The nanobody covers a patch of loops and neighbouring β-strands on its target, a cupin type-2 domain-containing protein from Sandaracinus amylolyticus. All structures and binding effects here are computed, and only experiments could confirm them.

Target sequence: MLVASKKVVIKKGEGDAYWFGGVLMEIKVTGRDTGGQMAVVEMTAPANLGAAAPLHTHAGDETLYVLEGTIRVHVGDEVTELLAGSQMHIPRDTWEYYENVSNKTARVLVTYSGAASNIDQFFREAGQRATSRDVSAIPKGAADIATITQIGKKYGIEVKAAPARPQAAAPPR

Starting nanobody: QVQLQESGGGLVQAGGSLRLSCAVSGIDISDYNLYWYRQAPGKQRELVAIITLYGSTNYADSAKGRFTISRDNTKNTVYLQMDNLKPEDTAVYYCNARFGFSDYWGQGTQVTVSS

Co-folded model of the target and the binder:
């Protein structure tokens, strides 16, 4: 066996973490740890975050398990509110996004499989390394959709371009 | 360079209605989650309503059934329709636009509801 899957133990507060779009992404299992079979990330979405990322697809499968709070998940044309203890499987190449529009923090365990298993590298490149895991310490600055889109291509992530905009007019007075 | 300008506040009697507007320049609101917050004197700022960049909404319990948030991306404007107003709705109302690490606030508009 030339490719090994290895034992990994990550306790609460251990491992690499990144801020991505106002969400804390804690890496629990990397794609390298599993020989490219899966990665596992714990996501913390603060209260009233809104949509956490633009509409996107992954080239691999994604499974969500809600640890705490609620998230609203959009998959294709369907919208589902997931409570703590709920699980959803999202097939590859399916348009999706999630949002926290509740007044409570949500924590979600996310497993990325197959061609999505290097997602930990995506968060390292597209996110900002967290020096604090306190959601009150969300970094300031901008990461725009165009930058996320370009980086995501390397990792099998397709981001839907924003809908065509009418030519901008001055706001009404 | 980014400006969020609220308007439409004022004095209104209980049971009345107001429509708040927030005109935005310097950014395209189609890329942002949009919010209305309010702050009464001596109280903490509280969320009233959210509309996400894809149009999904949620409301504080105090606003449900009476207030409606909406957005018009072609006019770069977010609105709050406030119906059946009560004296406890008296506050300064702020619009807010957020996505990722970007976070922009308006200066606020006063709403005063008299009995």

Residues are numbered sequentially along each chain, without an antibody numbering scheme. Each candidate carries mutations in the nanobody and is compared with the template, the best design so far.

## Threonine at 33

In CDR1, N33 hydrogen-bonds to the backbone of target L49 and A51 and lies against G50. What does N33T do?

The candidate is expected to be a much weaker binder, and it cannot be placed reliably on the target. Threonine's short, branched side chain probably cannot reproduce the amide's bonds to this loop.

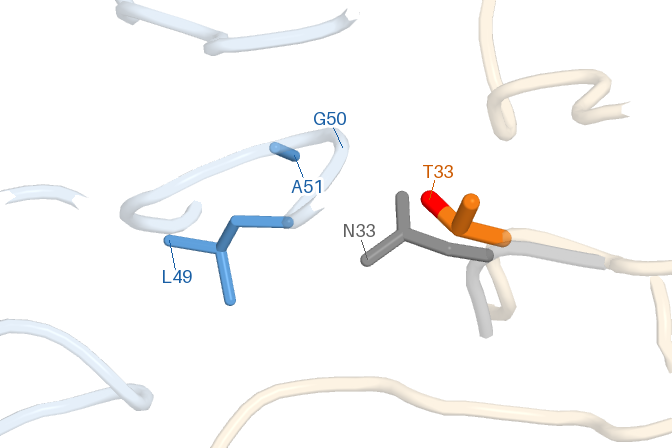
N33T beside target L49, G50 and A51, with the old side chain gray, the new one orange and the target's residues blue. Throughout, dashed lines are the polar contacts of just the one model drawn; a bond that most other predictions lack is treated as absent in the text.

## Isoleucine at 99

F99, in CDR3, rests on target A53 and P54. How does F99I fare?

A much weaker binder is expected, with no dependable bound structure. Isoleucine is also hydrophobic, but branching next to the backbone may suit this spot poorly.

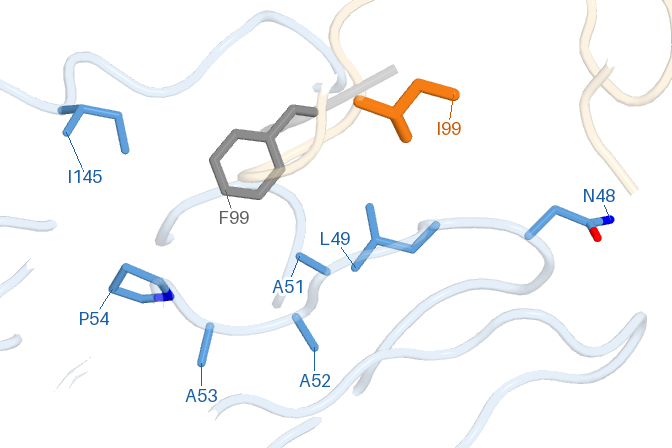
F99I near target A52, A53, P54 and I145.

## Tryptophan at 28

D28, in CDR1, makes no lasting contact with the target. What follows from D28W?

This candidate is expected to be a stronger binder and becomes the template. W28 lies against R165, A169, A170 and P171 in the target's C-terminal tail. Its broad ring likely offers the proline and alanines a nonpolar surface that aspartate lacks.

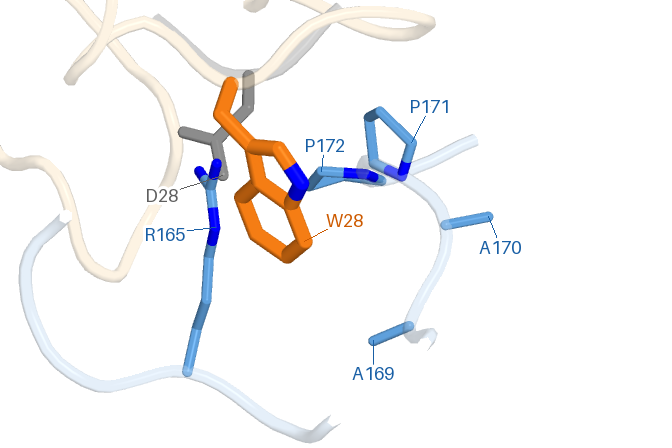
D28W with target R165, A169, A170 and P171.

## Leucine at 52

T52, in CDR2, touches target G50 and hydrogen-bonds to E99. What is the effect of T52L?

It is expected to give a far weaker binder, whose position is uncertain. Leucine has no hydroxyl for the target's glutamate and may crowd the glycine.

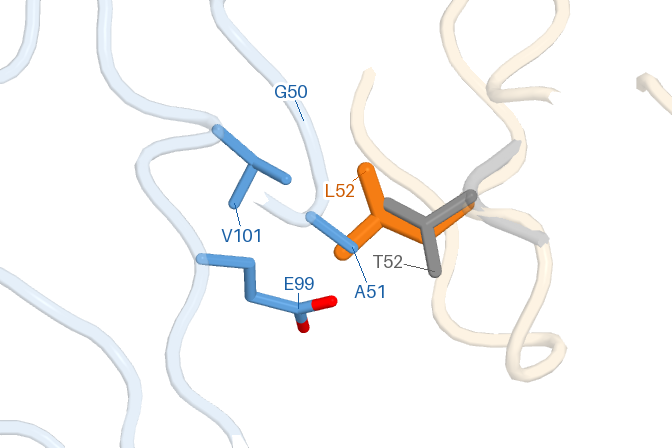
T52L laid onto the template's pose, near target G50, A51, E99 and V101.

## Serine at 58

N58, in CDR2, leans on target V101 and hydrogen-bonds to its backbone. Does N58S change anything?

Expected binding is about the same, and the template stays. Serine keeps both interactions, suggesting that either small polar side chain serves.

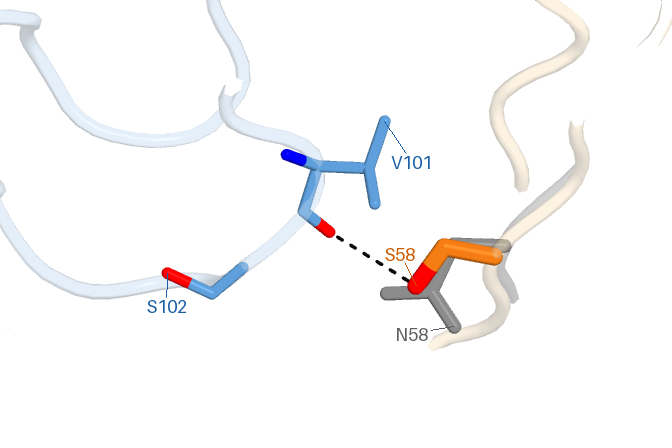
N58S beside target V101 and S102.

## Leucine at 99

F99 now contacts target A52, A53, P54 and I145. What happens with F99L?

The candidate is expected to be a weaker binder. L99 only grazes target A51, and nanobody D31 loses its contact with target I145. In these surroundings, leucine seems too small to replace the ring.

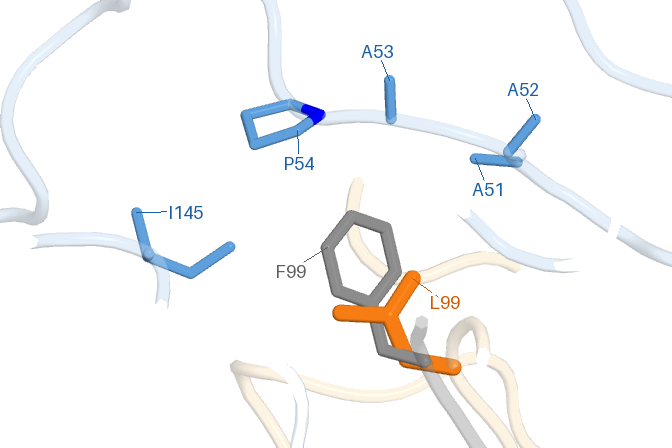
F99L among target A51, A52, A53, P54 and I145.

## Positions 30, 52 and 100

S30 in CDR1 brushes target R165, T52 meets target G50 and E99, and G100 in CDR3 skims target G21 and G22. How do S30H, T52S and G100Y perform together?

They are expected to make a stronger binder, and all three enter the template. H30 hydrogen-bonds to target R165, while S52 keeps the bond to E99. Y100 reaches target F20, A143, D144, T147 and I148 and hydrogen-bonds to the backbone of A126. Filling the space beside a glycine plausibly helps, but this candidate cannot apportion the credit.

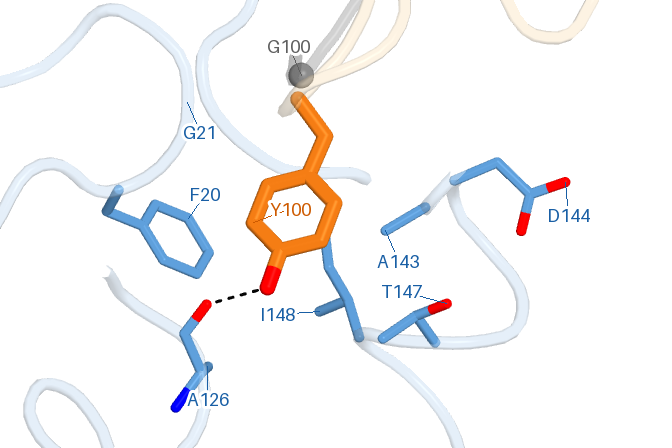
G100Y with target F20, A126, A143, D144, T147 and I148.

## Positions 28, 100 and 102

W28 lines the target's tail, Y100 contacts a patch including target F20 and I148, and S102 in CDR3 hydrogen-bonds to the backbone of target A142 and A143. Where do W28D, Y100K and S102A lead?

A much weaker binder is expected, and no trustworthy pose emerges. Two aromatic rings give way to charges and a hydroxyl disappears, so several causes are possible.

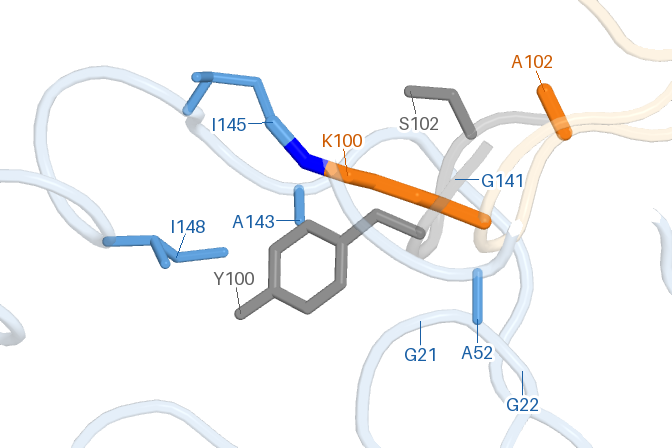
Y100K and S102A near target G21, G141, A143, I145 and I148.

## Tyrosine at 31

D31, in CDR1, forms a salt bridge with target R165. What comes of D31Y?

This is expected to be a far weaker binder. Y31 touches target A162 instead, and nanobody H30 loses its hydrogen bond to R165. The new contact apparently cannot make up for the lost charge pairing.

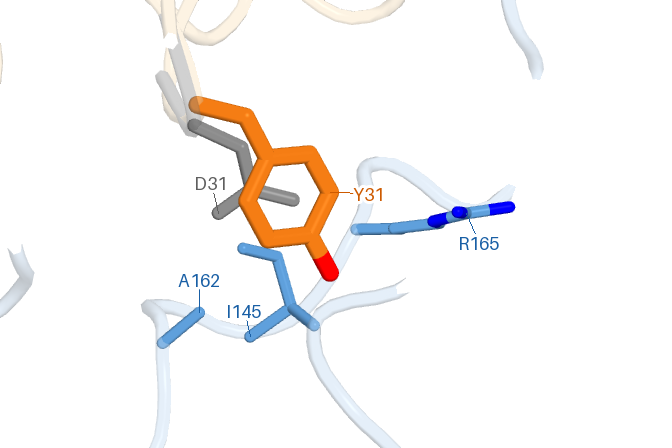
D31Y with target I145, A162 and R165.

## Aspartate at 28

W28 contacts target R165, Q167, A170, P171 and P172. What does W28D do alone?

The reversion is expected to produce a much weaker binder. D28 finds no stable partner, and nanobody H30 and D31 both let go of target R165. Tryptophan therefore seems to hold the tail where its neighbours can reach it.

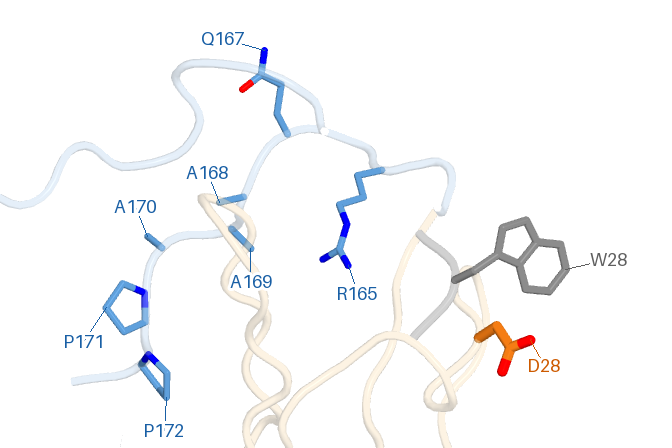
W28D beside target R165, Q167, A170, P171 and P172.

## Leucine at 99, beside Y100

In the current template, F99 touches target A52, A53, P54, I145 and I148. How does F99L fare here?

This time a stronger binder is expected, and the candidate becomes the template. L99 contacts target P54 and I145, nanobody Y100 gains target A53 and P54, and nanobody Y32 reaches target I145, although H30 and Y100 each lose a hydrogen bond. Leucine may leave room for the neighbouring tyrosine to settle, whereas with glycine at 100 nothing could fill the vacated space.

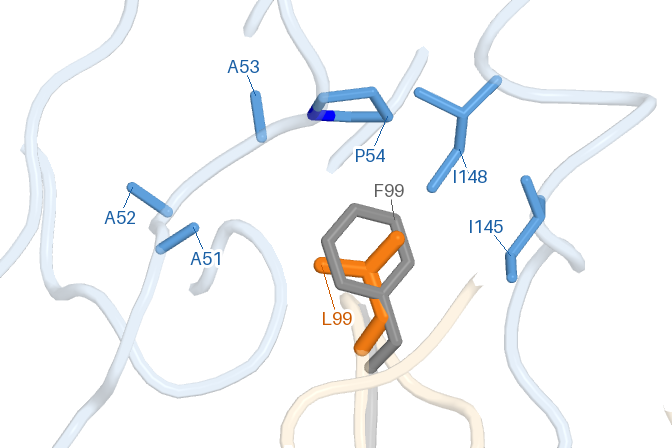
F99L with target A53, P54, I145 and I148.

## Positions 53, 98 and 102

L53 in CDR2 rests on target P54, R98 in CDR3 has no regular partner on the target, and S102 just reaches target I145. What do L53I, R98I and S102N bring?

The candidate is expected to be a far weaker binder and cannot be positioned with confidence. Isoleucine may fit the proline less well, but the three effects cannot be separated.

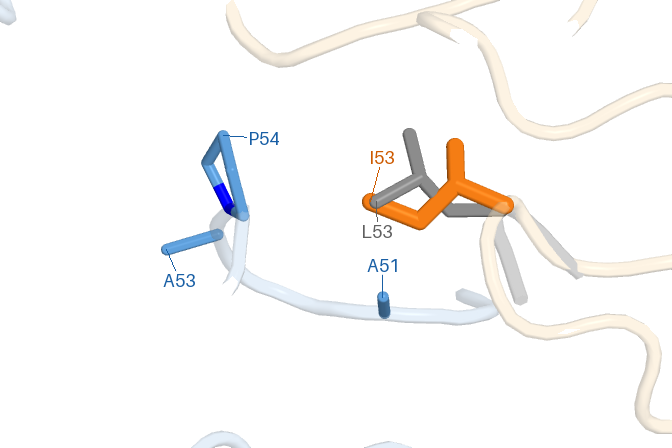
L53I laid onto the template's pose, near target A51, A53 and P54.

## Positions 28, 99 and 101

W28 meets the target's tail, and L99 touches target P54 and I145. F101, in CDR3, nestles among target W19, F20, G21, G127, Q128, P139, A142 and I148. What results from W28N, L99T and F101Y?

Together they are expected to yield a much weaker binder. The pose shifts, N28 and T99 lack persistent contacts, and Y101 sits by target A142, A143 and I148, with a backbone hydrogen bond to G141. Each mutation adds polarity at a largely nonpolar site, and any could contribute.

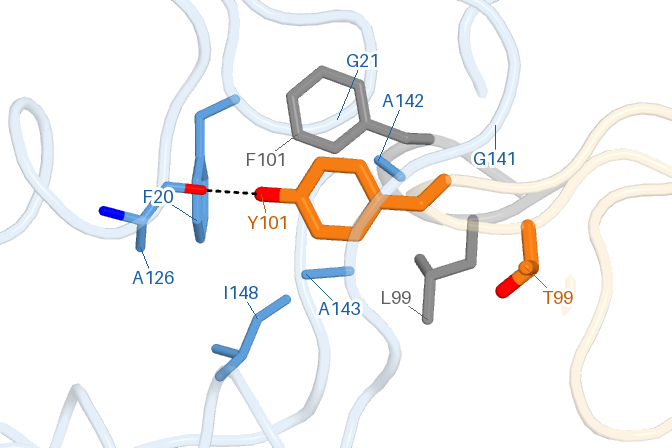
F101Y and L99T near target F20, G141, A142, A143 and I148.

## Positions 33, 35 and 98

N33 hydrogen-bonds to the backbone of target L49 and A51, and nearby Y35 to that of target N48 and L49. R98 has no fixed target contact. How do N33S, Y35W and R98S work out?

A far weaker binder is expected, with no reliable placement. Disturbing both side chains that hold this loop's backbone is a plausible cause, though R98S may also matter.

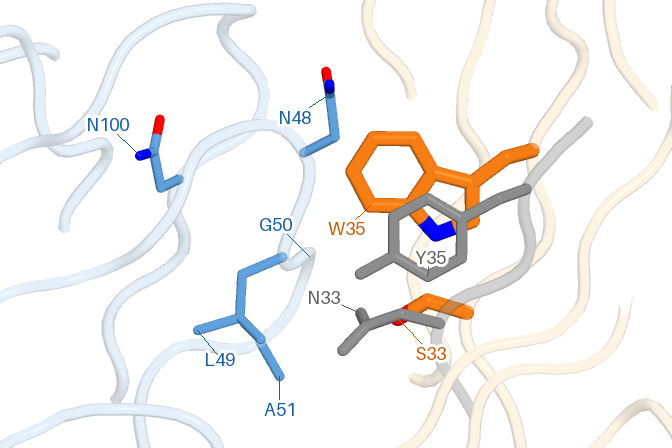
Y35W and N33S beside target N48, L49, G50 and A51.

## Tyrosine at 53

L53 lies against target P54. What difference does L53Y make?

The candidate is expected to be a much weaker binder. Y53 contacts target A51 instead, while nanobody Y54 loses target P54, and Y32 and L99 lose target I145. The larger ring probably disrupts the surrounding hydrophobic cluster.

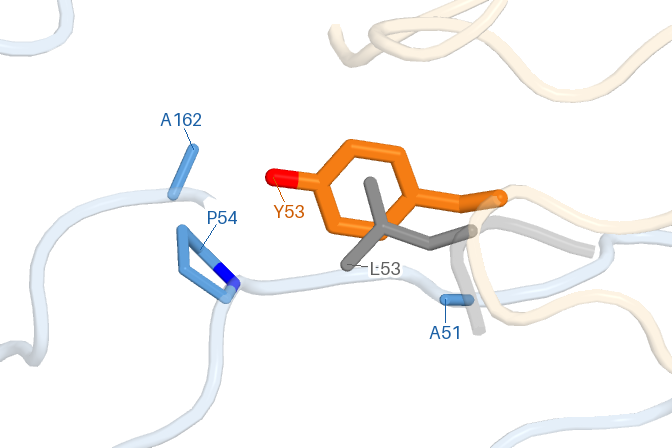
L53Y with target A51, P54 and A162.

## Positions 50, 53 and 59

In CDR2, I50 touches target N48, L53 touches target P54, and Y59's backbone hydrogen-bonds to target N103. What is the effect of I50V, L53S and Y59F?

This combination is expected to be a far weaker binder. V50 and F59 keep those contacts, but S53 only brushes target A51, and nanobody Y54 and L99 both lose target P54. That points to L53S without isolating it.

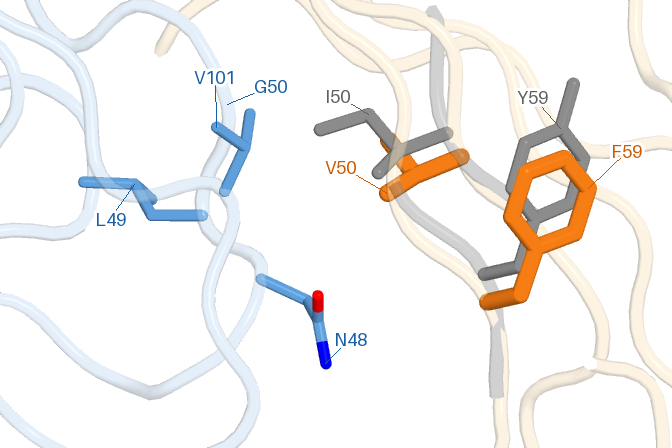
I50V and Y59F, with target N48, L49, G50 and V101.

## Asparagine at 59

Y59 meets target N103 through a backbone hydrogen bond. What does Y59N do?

Neither a stronger nor a weaker binder is expected, so the template stands. The bond persists, and nanobody D61 adds one to target N103. A contact made by the backbone likely depends little on the side chain.

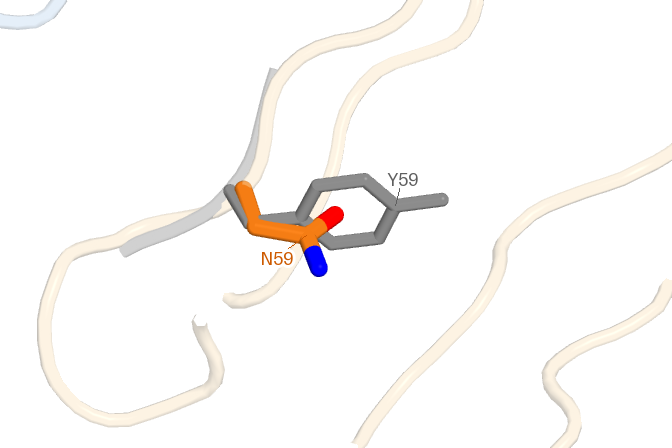
Y59N, with no target residue close enough to be drawn.

## Glycine at 100

Y100 contacts target F20, A53, P54, I145 and I148. What follows from Y100G?

A much weaker binder is expected. G100 merely skims target G21, while nanobody Y32, Y54 and N33 lose contacts with target I145, P54 and L49, respectively. This single mutation suggests that the ring both fills a hydrophobic patch and steadies the other loops.

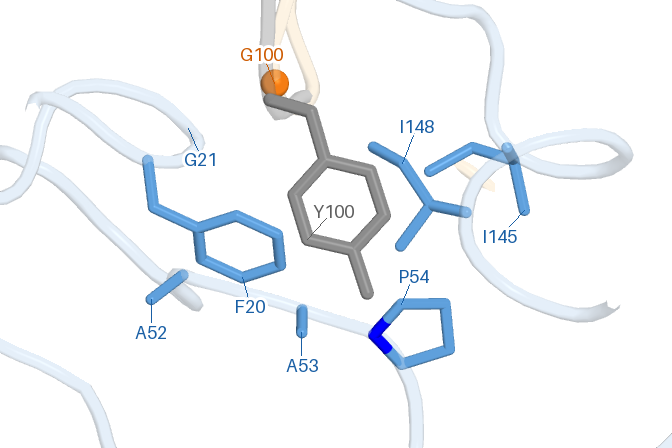
Y100G among target F20, G21, A53, P54, I145 and I148.

## What the target favors

The best design carries D28W, S30H, T52S, F99L and G100Y. It is expected to be a much stronger binder than the starting nanobody, and its interface is modelled with confidence.

Final nanobody: QVQLQESGGGLVQAGGSLRLSCAVSGIWIHDYNLYWYRQAPGKQRELVAIISLYGSTNYADSAKGRFTISRDNTKNTVYLQMDNLKPEDTAVYYCNARLYFSDYWGQGTQVTVSS

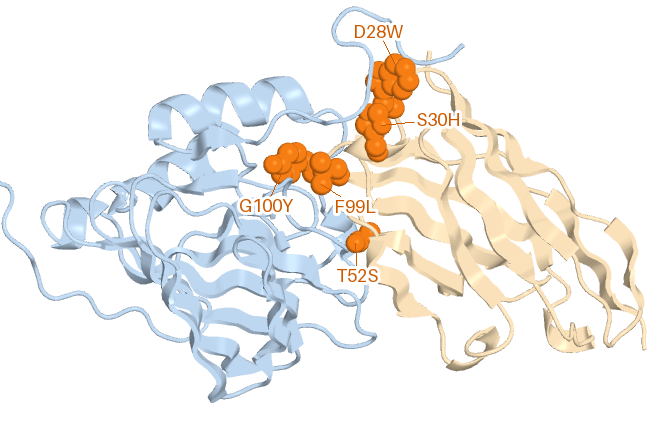
The final complex, with the target pale blue, the nanobody pale orange and the side chains that differ from the start as orange spheres.

The predictions favor tryptophan at nanobody position 28, against the target's proline-rich tail, and tyrosine at 100, against target F20, P54, I145 and I148. At 99, leucine is preferred in the template containing Y100, but phenylalanine in those with G100. L53 suits target P54, and F101 fills a neighbouring site around target W19 and F20, though it is never varied alone.

Among the nanobody's polar contacts, the predictions favor keeping N33 and Y35 for the backbone of the target's N48–A51 loop, a small hydroxyl side chain at 52 for target E99, and aspartate at 31, which can pair with target R165. Position 58 tolerates serine and 59 asparagine. They disfavor stripping the rings from 28 or 100, adding bulk at 31, 52 or 53, and placing β-branched side chains at 33 or 99.